The target was a MarR family transcriptional regulator.

Target sequence: MSDTDAGDDGAAALLLSSQICFAVYSAAHAFNRIYKPLLDRLGLTYPQYLVLLLLWEQDGQTMKSLGQRLYLDSGTLTPLLKRLEAAGLVHRARDSQDERLMRISLTEAGAALRERAMPFPNEIVCASGQPADRLIALRDEILALRDSLHASAAPDRGAA

Starting minibinder sequence: SEEERERLLEVLRQPAEFMENVKKFYEKRLAKASDKKKEEVLKDAEASTAFFSKHYEKNLKKLQ

Co-folded model of the target and the binder:
């Protein structure tokens, strides 16, 4: 594909700058860099913050629920929760009515961090340099793409 | 372009509302804080104000 626009279309399709997957990947890294000074004030990593966001929304969630909502398997989630427990921010305990379930609940210290994190969404919007309504629209589009990709990756169940 | 300029002007107007809401938030926290917690509240307020100011100035420079 050496001498025409049609010939160069194939080479352009493989440029890193043309890849939607890299756009999402690199934007996530940029968010992590912006979040870091905010989360350092609380002594949290970004994944720990995501777990706390879910528990602040609904305390006492199962390990399974957290993994599903965060798109993390147990091999990633278990060490993350152990570190949160060692930091005194959560408790991990078997459910009293079903010992197959591991439940995660906030300590007093973990619950108290919610108030300190309350300004972070506005700080992130400011740092993004984007209008808030533009970020909301972008989030919704990215979530729709995510759901479509997950549906496409699901195993074929065959004929009913 | 004029559309890019209008978008940046909106981005600059937005932080004033956010800073006012955050100021009210910290005023409420300070009013309710025990003496031991007041230093934490003030440090959080200082860090938040510095963060907003830093990024507001960066956005302003894009217009200038």
């Amino acid at each position: 594909m050496s001498d025409t626009d049609a010939g160069d279309d194939g080479a352009a399709a493989l440029l890193l700058s043309s890849q939607i997957c890299f756009a999402v990947y690199s934007a996530a890294h940029a968010f992590n860099r912006i979040y870091k000074p905010l989360l350092d004030r609380l002594g949290l990593t970004y994944p720990q913050y995501l777990v706390l966001l879910l528990l602040w929304e609904q305390d006492g969630q199962t390990m399974k629920s957290l993994g599903q909502r965060l798109y993390l398997d147990s091999g990633t989630l278990t060490p993350l929760l152990k570190r949160l427990e060692a930091a005194g921010l959560v408790h991990r305990a078997r459910d009293s009515q079903d010992e197959r379930l591991m439940r995660i609940s906030l300590t007093e210290a973990g619950a108290a961090l919610r108030e300190r994190a309350m300004p972070f969404p506005n700080e992130i919007v400011c740092a993004s340099g984007q209008p808030a309504d533009r970020l909301i629209a972008l989030r919704d589009e990215i979530l729709a793409l995510r759901d479509s990709l997950h549906a496409s990756a699901a195993p074929d169940r065959g004929a009913a | 372009s004029e559309e890019e300029r209008e978008r940046l002007l909106e981005v600059l107007r937005q932080p004033a509302e956010f800073m006012e809401n955050v100021k009210k938030f910290y005023e409420k926290r300070l009013a309710k804080a025990s003496d031991k917690k007041k230093e934490e509240v003030l440090k959080d307020a200082e860090a938040s104000t510095a963060f907003f100011s830093k990024h507001y100035e960066k956005n302003l420079k894009k217009l200038q």

All structures and outcomes here were computed rather than measured, so experiments might show something different.

## Step 1: Glu10Phe/Phe51Gln/His55Tyr

The prediction placed Glu10Phe/Phe51Gln/His55Tyr far below the starting sequence, which remained the working design. On the binder's second helix, Phe51 had rested against target Leu38, Glu123 and Ala127, and His55 against target Cys126 and Ala127. Glu10, on the first helix, had only grazed target Pro131. The variant could not be placed reliably on the target. Trading a nonpolar ring for an amide at position 51 was a plausible cause, but the swaps were not tested separately.

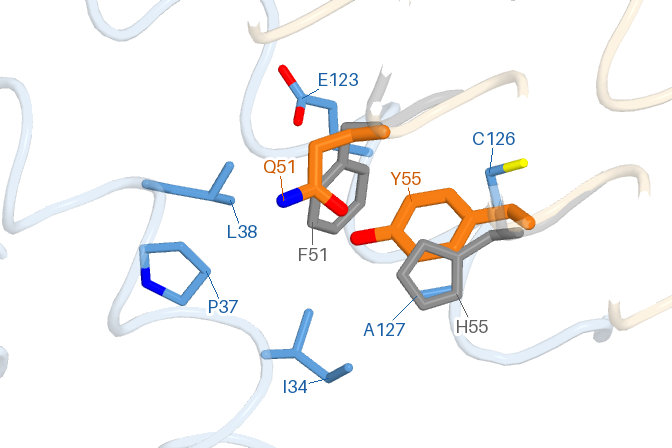
His55Tyr and Phe51Gln, with old side chains in gray, new ones in orange and target residues, including Leu38, Glu123, Cys126 and Ala127, in blue. Dashes in these pictures mark polar contacts in a single prediction; the description keeps to bonds found in a majority of the models.

## Step 2: Phe18Ile

In the modelled complex, Phe18Ile was roughly neutral for affinity and was not kept. Phe18, on the binder's first helix, had touched target Asn122 and Val125, whereas the smaller isoleucine reached only Asn122. The aromatic ring and its contact with Val125 apparently added little in this design.

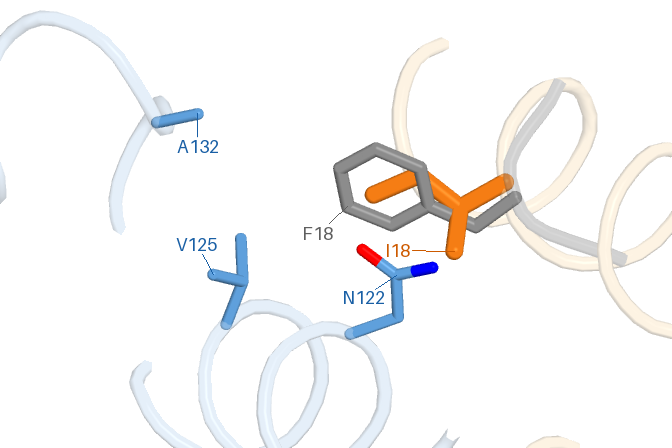
Phe18Ile beside target Asn122, Val125 and Ala132.

## Step 3: Tyr26Trp

Tyr26Trp amounted to a large predicted setback and was dropped. Tyr26, on the binder's first helix, had lain against target Pro119, a common pairing of an aromatic face with a proline ring. With tryptophan, no dependable binding arrangement emerged. The larger ring may not have fitted, or the tyrosine hydroxyl may have mattered in a way the contacts did not show.

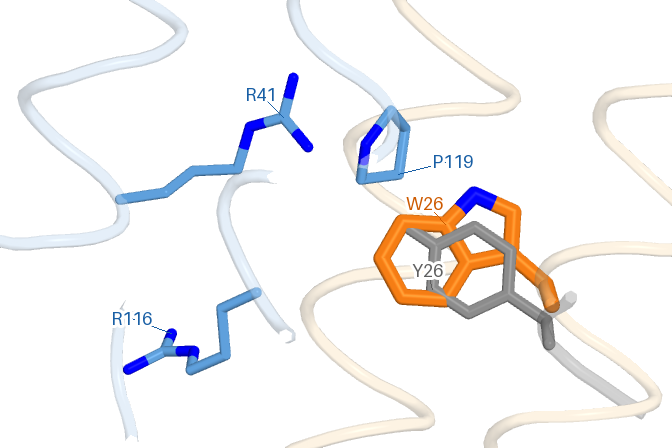
Tyr26Trp laid onto the working design's pose, near target Arg41, Arg116 and Pro119.

## Step 4: Phe25Ile/Glu40Ile

The Phe25Ile/Glu40Ile variant was predicted to bind about as well as the working design, which stayed unchanged. On the binder's first helix, Ile25 kept the contacts with target Met118 and Pro119 but lost Glu115. On the second, Ile40 still touched target Arg116 but could not form glutamate's salt bridge.

Elsewhere, binder Asn21 gained a hydrogen bond to target Asn122, and binder Val22 and Arg29 met target Asn122 and Arg116, respectively, while binder His55 left target Cys126. The gains may have offset the losses.

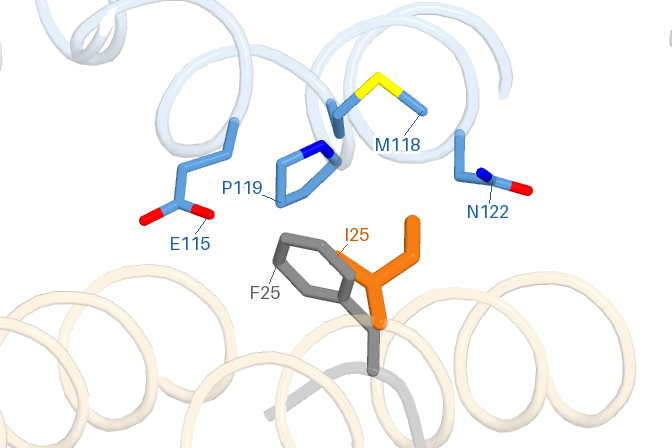
Phe25Ile with target Glu115, Met118, Pro119 and Asn122.

## Step 5: Val11Leu/Arg29His/Phe51Met

With Val11Leu/Arg29His/Phe51Met in the binder, predicted affinity fell sharply, and the swaps were discarded. On the binder's first helix, Val11 had sat against the target's Gly129–Pro131 loop, and Arg29 had formed a salt bridge with target Glu115. Histidine, shorter and mostly uncharged, would be unlikely to keep that bridge, and methionine would lack the flat ring that binder Phe51 set against target Leu38, Glu123 and Ala127. The variant's placement was too uncertain to show which change mattered.

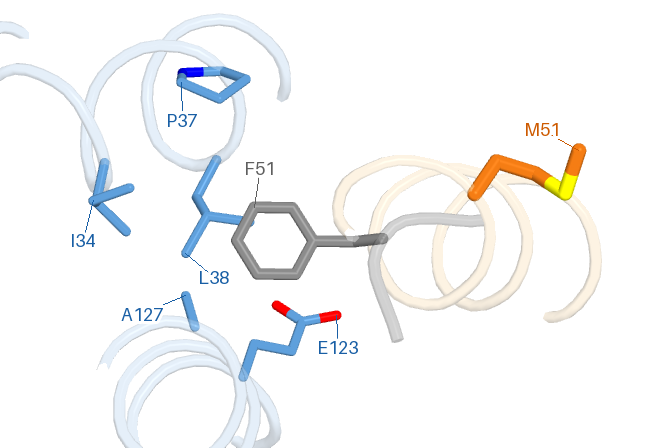
Phe51Met superimposed on the working design's pose, among target Ile34, Pro37, Leu38, Glu123 and Ala127.

## Step 6: Asp44Ile

The calculation put Asp44Ile far below the working design, and it was not carried forward. Asp44, on the binder's second helix, had formed a salt bridge with target Arg116. Isoleucine offered no charge to pair with the arginine, which probably contributed to the drop, although the variant gave no trustworthy complex to inspect.

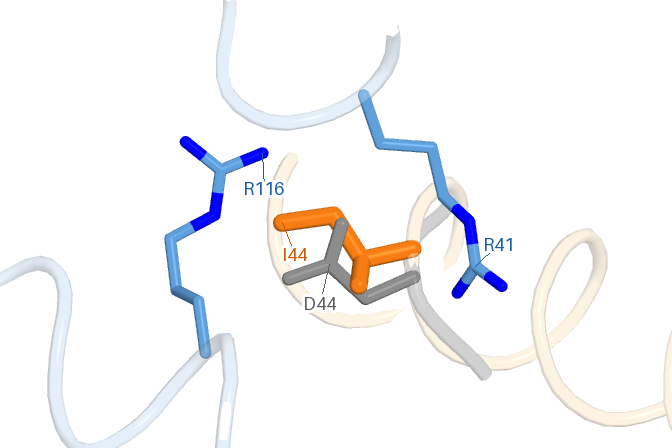
Asp44Ile laid onto the working design's pose, with target Arg41 and Arg116.

## Step 7: Phe18Asn

For the bound minibinder, Phe18Asn was computed to be about neutral for affinity, so Phe18 stayed. Like isoleucine before it, asparagine touched target Asn122 and lost Val125. Binder Val22 also reached Asn122, and the backbone of binder Ala47 gained a hydrogen bond to target Arg41. Tolerance of a small polar residue again suggested that phenylalanine was contributing little here.

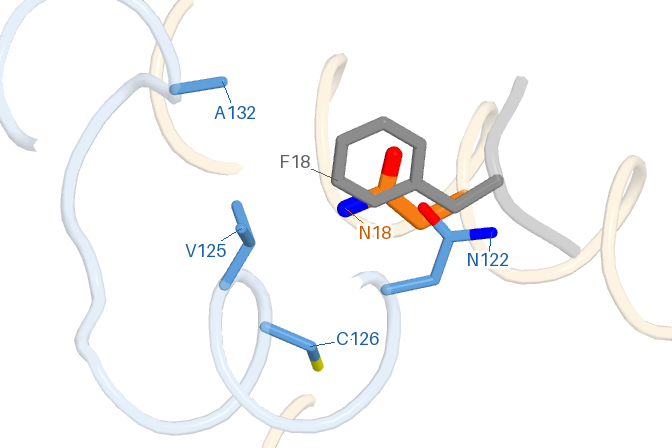
Phe18Asn near target Asn122, Val125, Cys126 and Ala132.

## Step 8: Ser48Asn

The predicted result for Ser48Asn was a setback, and serine was retained. Ser48, on the binder's second helix, had made a hydrogen bond to target Glu123. Asparagine still lay against Glu123 but bonded to target Arg41 instead. The short hydroxyl seemed better suited to this spot, with the new bond failing to make up for the old one.

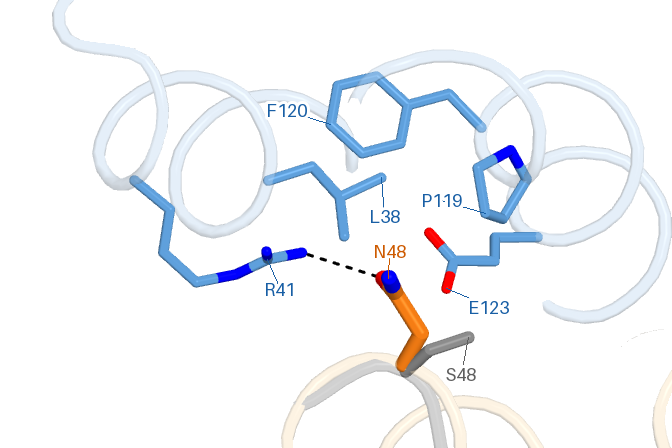
Ser48Asn among target Leu38, Arg41, Pro119, Phe120 and Glu123.

## Step 9: Gln14Phe/Asp44Tyr

The Gln14Phe/Asp44Tyr variant was expected to bind far worse and was set aside. Gln14, on the binder's first helix, had contacted target Pro131 and Ala132 and hydrogen-bonded to the Ala132 backbone. A phenylalanine side chain could not make that bond, and tyrosine at binder position 44 removed the charge facing target Arg116. No reliable bound structure was obtained, and either loss, or the added bulk, could have been responsible.

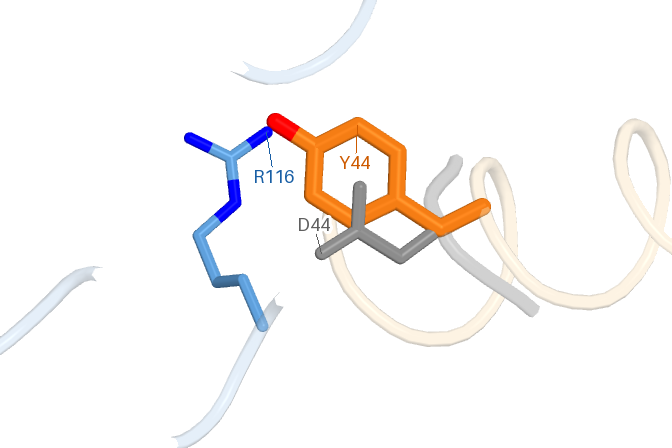
Asp44Tyr overlaid on the working design's pose, next to target Arg116.

## Step 10: Glu10Arg/Phe52Met

When Glu10Arg/Phe52Met went into the binder, predicted affinity rose, and this variant became the working design. Binder Arg10 brushed target Asp133, where glutamate had brushed Pro131. On the binder's second helix, Met52 kept phenylalanine's contacts with target Glu123 and Cys126 but not Asn122.

Binder Phe18, Met19 and Val22 gained contacts with target Ala132, Cys126 and Asn122, respectively. Binder Val11 lost target Gly129 and Gln130, and binder His55 lost target Cys126. Flexible methionine may have let the first helix settle differently, and a positive charge may have suited the area around Asp133, but neither swap could be credited alone.

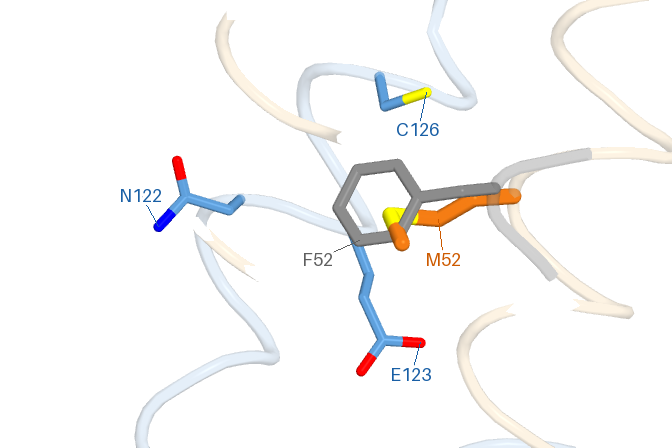
Phe52Met with target Asn122, Glu123 and Cys126.

## Step 11: Asp44Ala

Modelling ranked Asp44Ala far below the new working design, so Asp44 stayed. Alanine lost the salt bridge to target Arg116 and made no lasting contact of its own. Binder Glu40 also lost both its packing and its salt bridge with Arg116. Since small alanine fared badly, as the bulkier isoleucine had, the missing carboxylate was a likelier cause than crowding. Asp44 may have held the arginine where Glu40 could reach it.

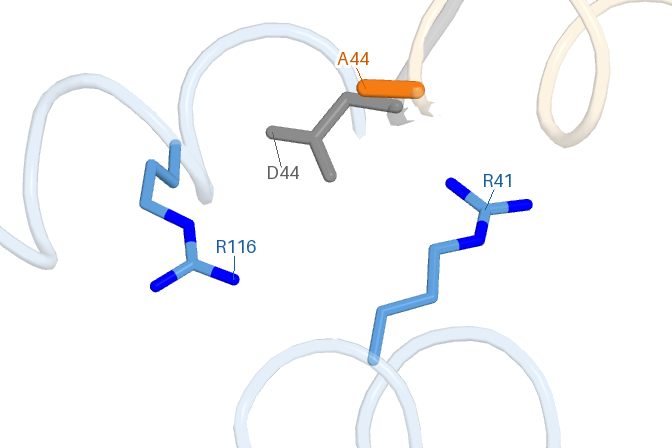
Asp44Ala beside target Arg41 and Arg116.

## Step 12: Phe18Leu

In the computed complex, Phe18Leu enhanced affinity, and it joined the working design. Leucine kept the contacts with target Asn122 and Val125 and exchanged Ala132 for Cys126, which binder Met19 no longer touched. Binder Gln14 gained a hydrogen bond to the backbone of target Gln130. Leucine's shape appeared to suit the nonpolar patch of Val125 and Cys126. Isoleucine and asparagine had reached neither residue, although they were tried in an earlier design.

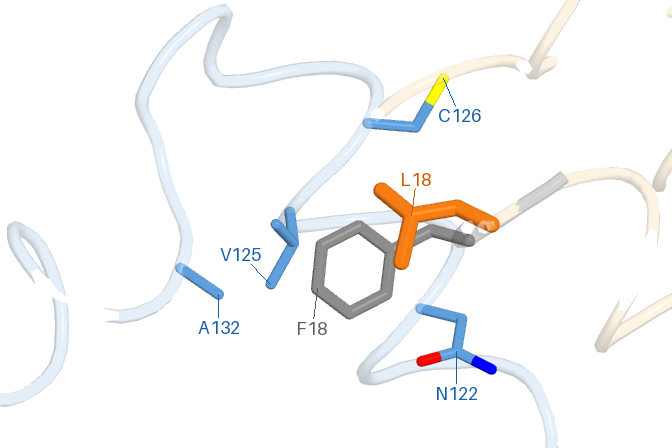
Phe18Leu among target Asn122, Val125, Cys126 and Ala132.

## Step 13: Leu18His

Leu18His came out as a predicted setback and was not adopted. Histidine still touched target Asn122 and Val125 but lost Cys126. Both it and binder Asn21 formed hydrogen bonds to Asn122, while binder Gln14 and Asn59 lost theirs to the target backbone at Gln130 and Cys126, respectively. The new polar contacts apparently did not repay the loss of leucine's fit and those backbone bonds.

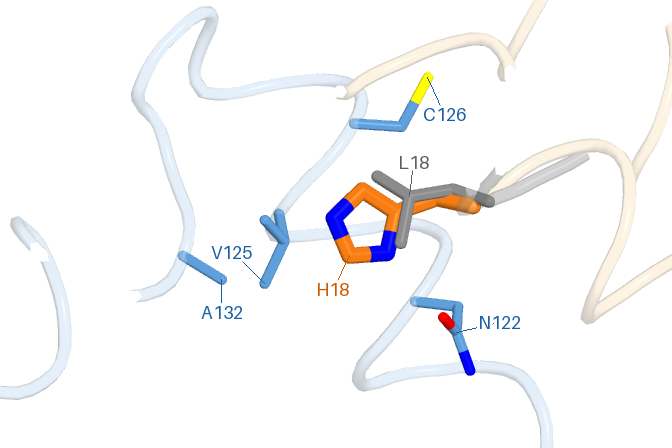
Leu18His with target Asn122, Val125, Cys126 and Ala132.

## Step 14: Arg7Phe/Pro15Gln/Leu60Lys

The Arg7Phe/Pro15Gln/Leu60Lys variant was predicted to bind better, and all three swaps were carried forward. On the binder's first helix, Arg7 had sat near the like charge of target Arg134, whereas Phe7 lay against target Pro131. Binder Pro15 had only skimmed target Cys126, whereas Gln15 pressed against it and hydrogen-bonded to its backbone. Position 60, on the binder's second helix, made no persistent target contact before or after.

Binder Val11 regained target Gly129, and binder Asn59 lost its bonds to the backbone of target Cys126 and Ala127. Relief of charge repulsion, the new hydrogen bond and removal of a proline from a helix could each have helped, but their shares were not separated.

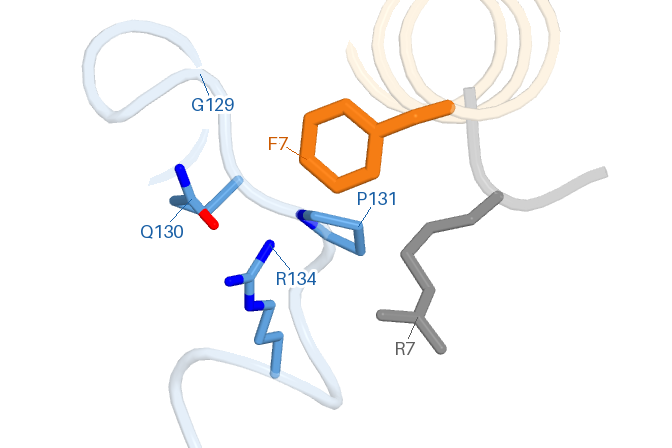
Arg7Phe near target Gly129, Gln130, Pro131 and Arg134.

## Step 15: Val11Arg/Glu40Arg/Ala47Arg

Putting Val11Arg/Glu40Arg/Ala47Arg into the binder lowered its modelled affinity, and the working design stood. Binder Arg11 kept valine's loop contacts and added a hydrogen bond to the backbone of target Gly129. On the second helix, Arg47 still touched target Arg41 and bonded to it through its own backbone, while Arg40 replaced the salt bridge to target Arg116 with a pairing of like charges.

Binder Arg10 lost a salt bridge it had by then formed with target Asp133, and binder Gln14 lost its bond to target Gln130 and its packing against Ala132. Those losses and the repulsion probably outweighed the new bonds.

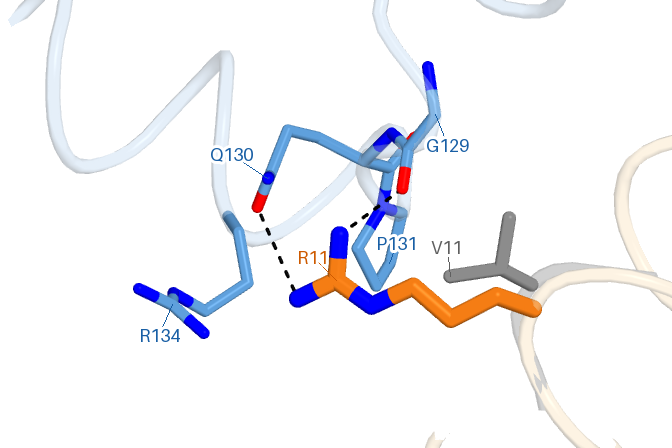
Val11Arg alongside target Gly129, Gln130, Pro131 and Arg134.

## Step 16: Arg10Leu/Leu18Phe

The prediction left Arg10Leu/Leu18Phe below the working design, and neither swap was kept. Binder Leu10 still touched target Pro131 but gave up the salt bridge with Asp133. Binder Phe18 contacted target Asn122 and Val125 but missed Cys126. This agreed with the earlier preference for leucine at position 18, so the cost of losing the salt bridge remained unclear.

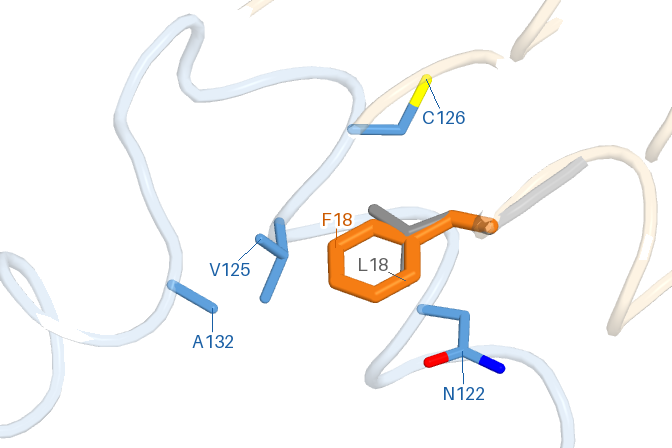
Leu18Phe beside target Asn122, Val125, Cys126 and Ala132.

## Step 17: Met52His

For the binder in complex, Met52His was predicted to reduce affinity greatly, so methionine stayed. Histidine touched the same target residues, Glu123 and Cys126. Elsewhere, binder Val22 lost target Pro119 and Asn122, binder Phe51 lost target Pro37, and binder His55 gained target Cys126. The contacts at position 52 did not explain the drop, though the rigid, polar ring may have disturbed the packing around it.

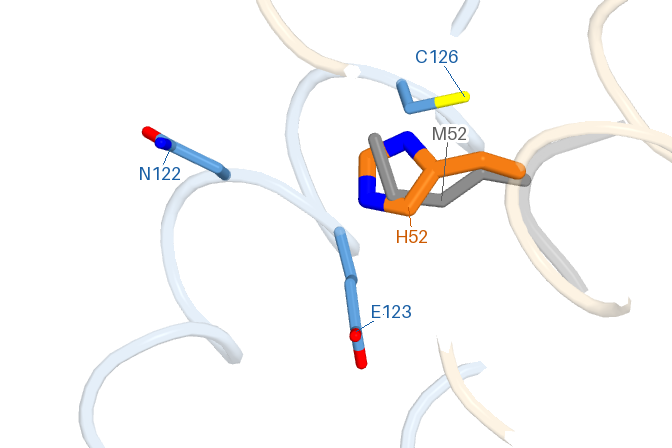
Met52His near target Asn122, Glu123 and Cys126.

## Step 18: Glu40Trp/Phe51Asp/Asn59Thr

Taken together, Glu40Trp/Phe51Asp/Asn59Thr was a large computed setback and was discarded. Binder Trp40 lost the salt bridge to target Arg116 and hardly reached that residue. Binder Asp51 gave up phenylalanine's packing against target Pro37, Leu38, Glu123 and Ala127 and brought a negative charge close to Glu123. Binder Thr59 lost asparagine's faint contact with target Gly129. Position 51 seemed the likeliest cause, since losing the Glu40 bridge had been tolerated in step 4, but it was not isolated.

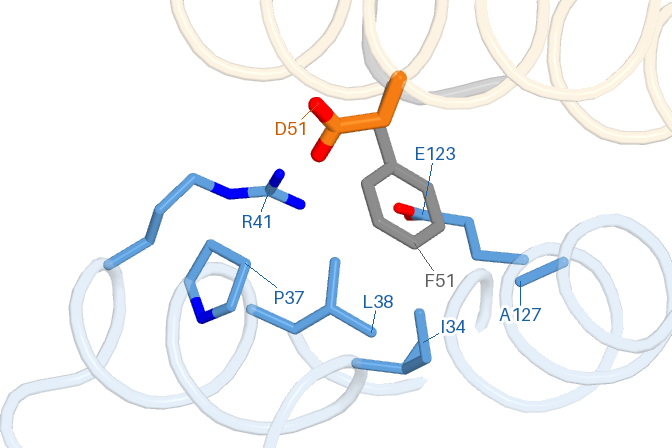
Phe51Asp among target Ile34, Pro37, Leu38, Arg41, Glu123 and Ala127.

## Step 19: Arg10Glu/Met52Phe

The Arg10Glu/Met52Phe variant was modelled as binding far worse, and the working design was retained. These swaps reversed step 10. Binder Glu10 lost both the contact with target Pro131 and the salt bridge to Asp133. Binder Phe52 added target Asn122 to its contacts with Glu123 and Cys126, while binder Phe51 lost target Pro37. Charge reversal and a ring disturbing its neighbour were both plausible causes.

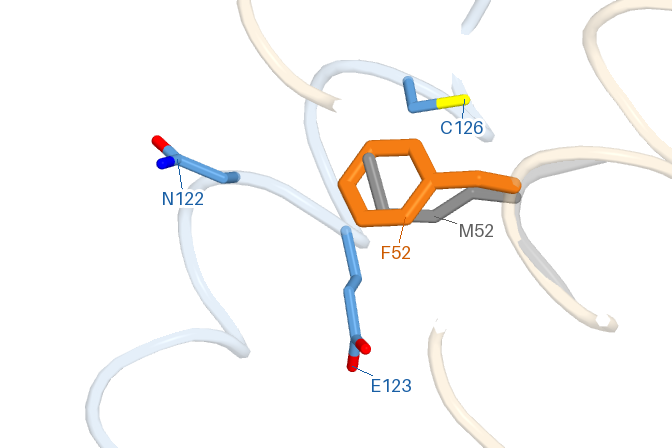
Met52Phe with target Asn122, Glu123 and Cys126.

## The final design

The best design overall came from step 14 and carried Arg7Phe/Glu10Arg/Pro15Gln/Phe18Leu/Phe52Met/Leu60Lys. It was predicted to bind far better than the start, with a confidently modelled interface.

Final sequence: SEEEREFLLRVLRQQAELMENVKKFYEKRLAKASDKKKEEVLKDAEASTAFMSKHYEKNKKKLQ

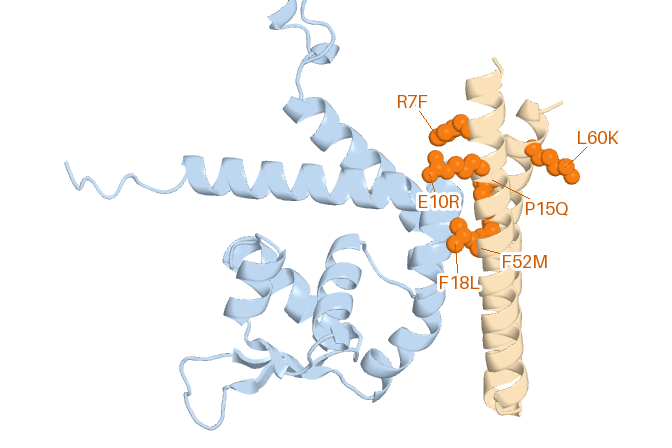
The whole final complex, with the target in pale blue, the binder in pale orange and side chains that differ from the start as orange spheres.

## What the predictions favored

Along the target helix from Glu115 to Ala127, the predictions favored closely fitted, largely nonpolar binder side chains. Leu18 reached target Val125 and Cys126 and outperformed phenylalanine and histidine. Met52, against target Glu123 and Cys126, did far better than histidine and, together with Arg10, beat the original pair. Tyr26 was much preferred to tryptophan against target Pro119. Phe51 spanned target Pro37, Leu38, Glu123 and Ala127, and every variant lacking it fell far behind, though each carried other swaps.

The clearest polar requirement was binder Asp44 facing target Arg116, with Glu40 in an apparently supporting role. Small Ser48 was preferred to asparagine opposite target Glu123. Binder Arg29 paired with target Glu115 and binder Arg10 with target Asp133, though neither was tested alone. Around the target's Gly129–Pro131 loop, the favored design placed Phe7 and Val11 against the proline and used Gln14 and Gln15 to hydrogen-bond to nearby target backbone.

The predictions argued against removing the acid at binder position 44, enlarging positions 26 or 48, and putting histidine at 18 or 52. Variants that set like charges beside target Arg116 or Glu123 also lost ground, as did several that gained new hydrogen bonds at the expense of existing contacts.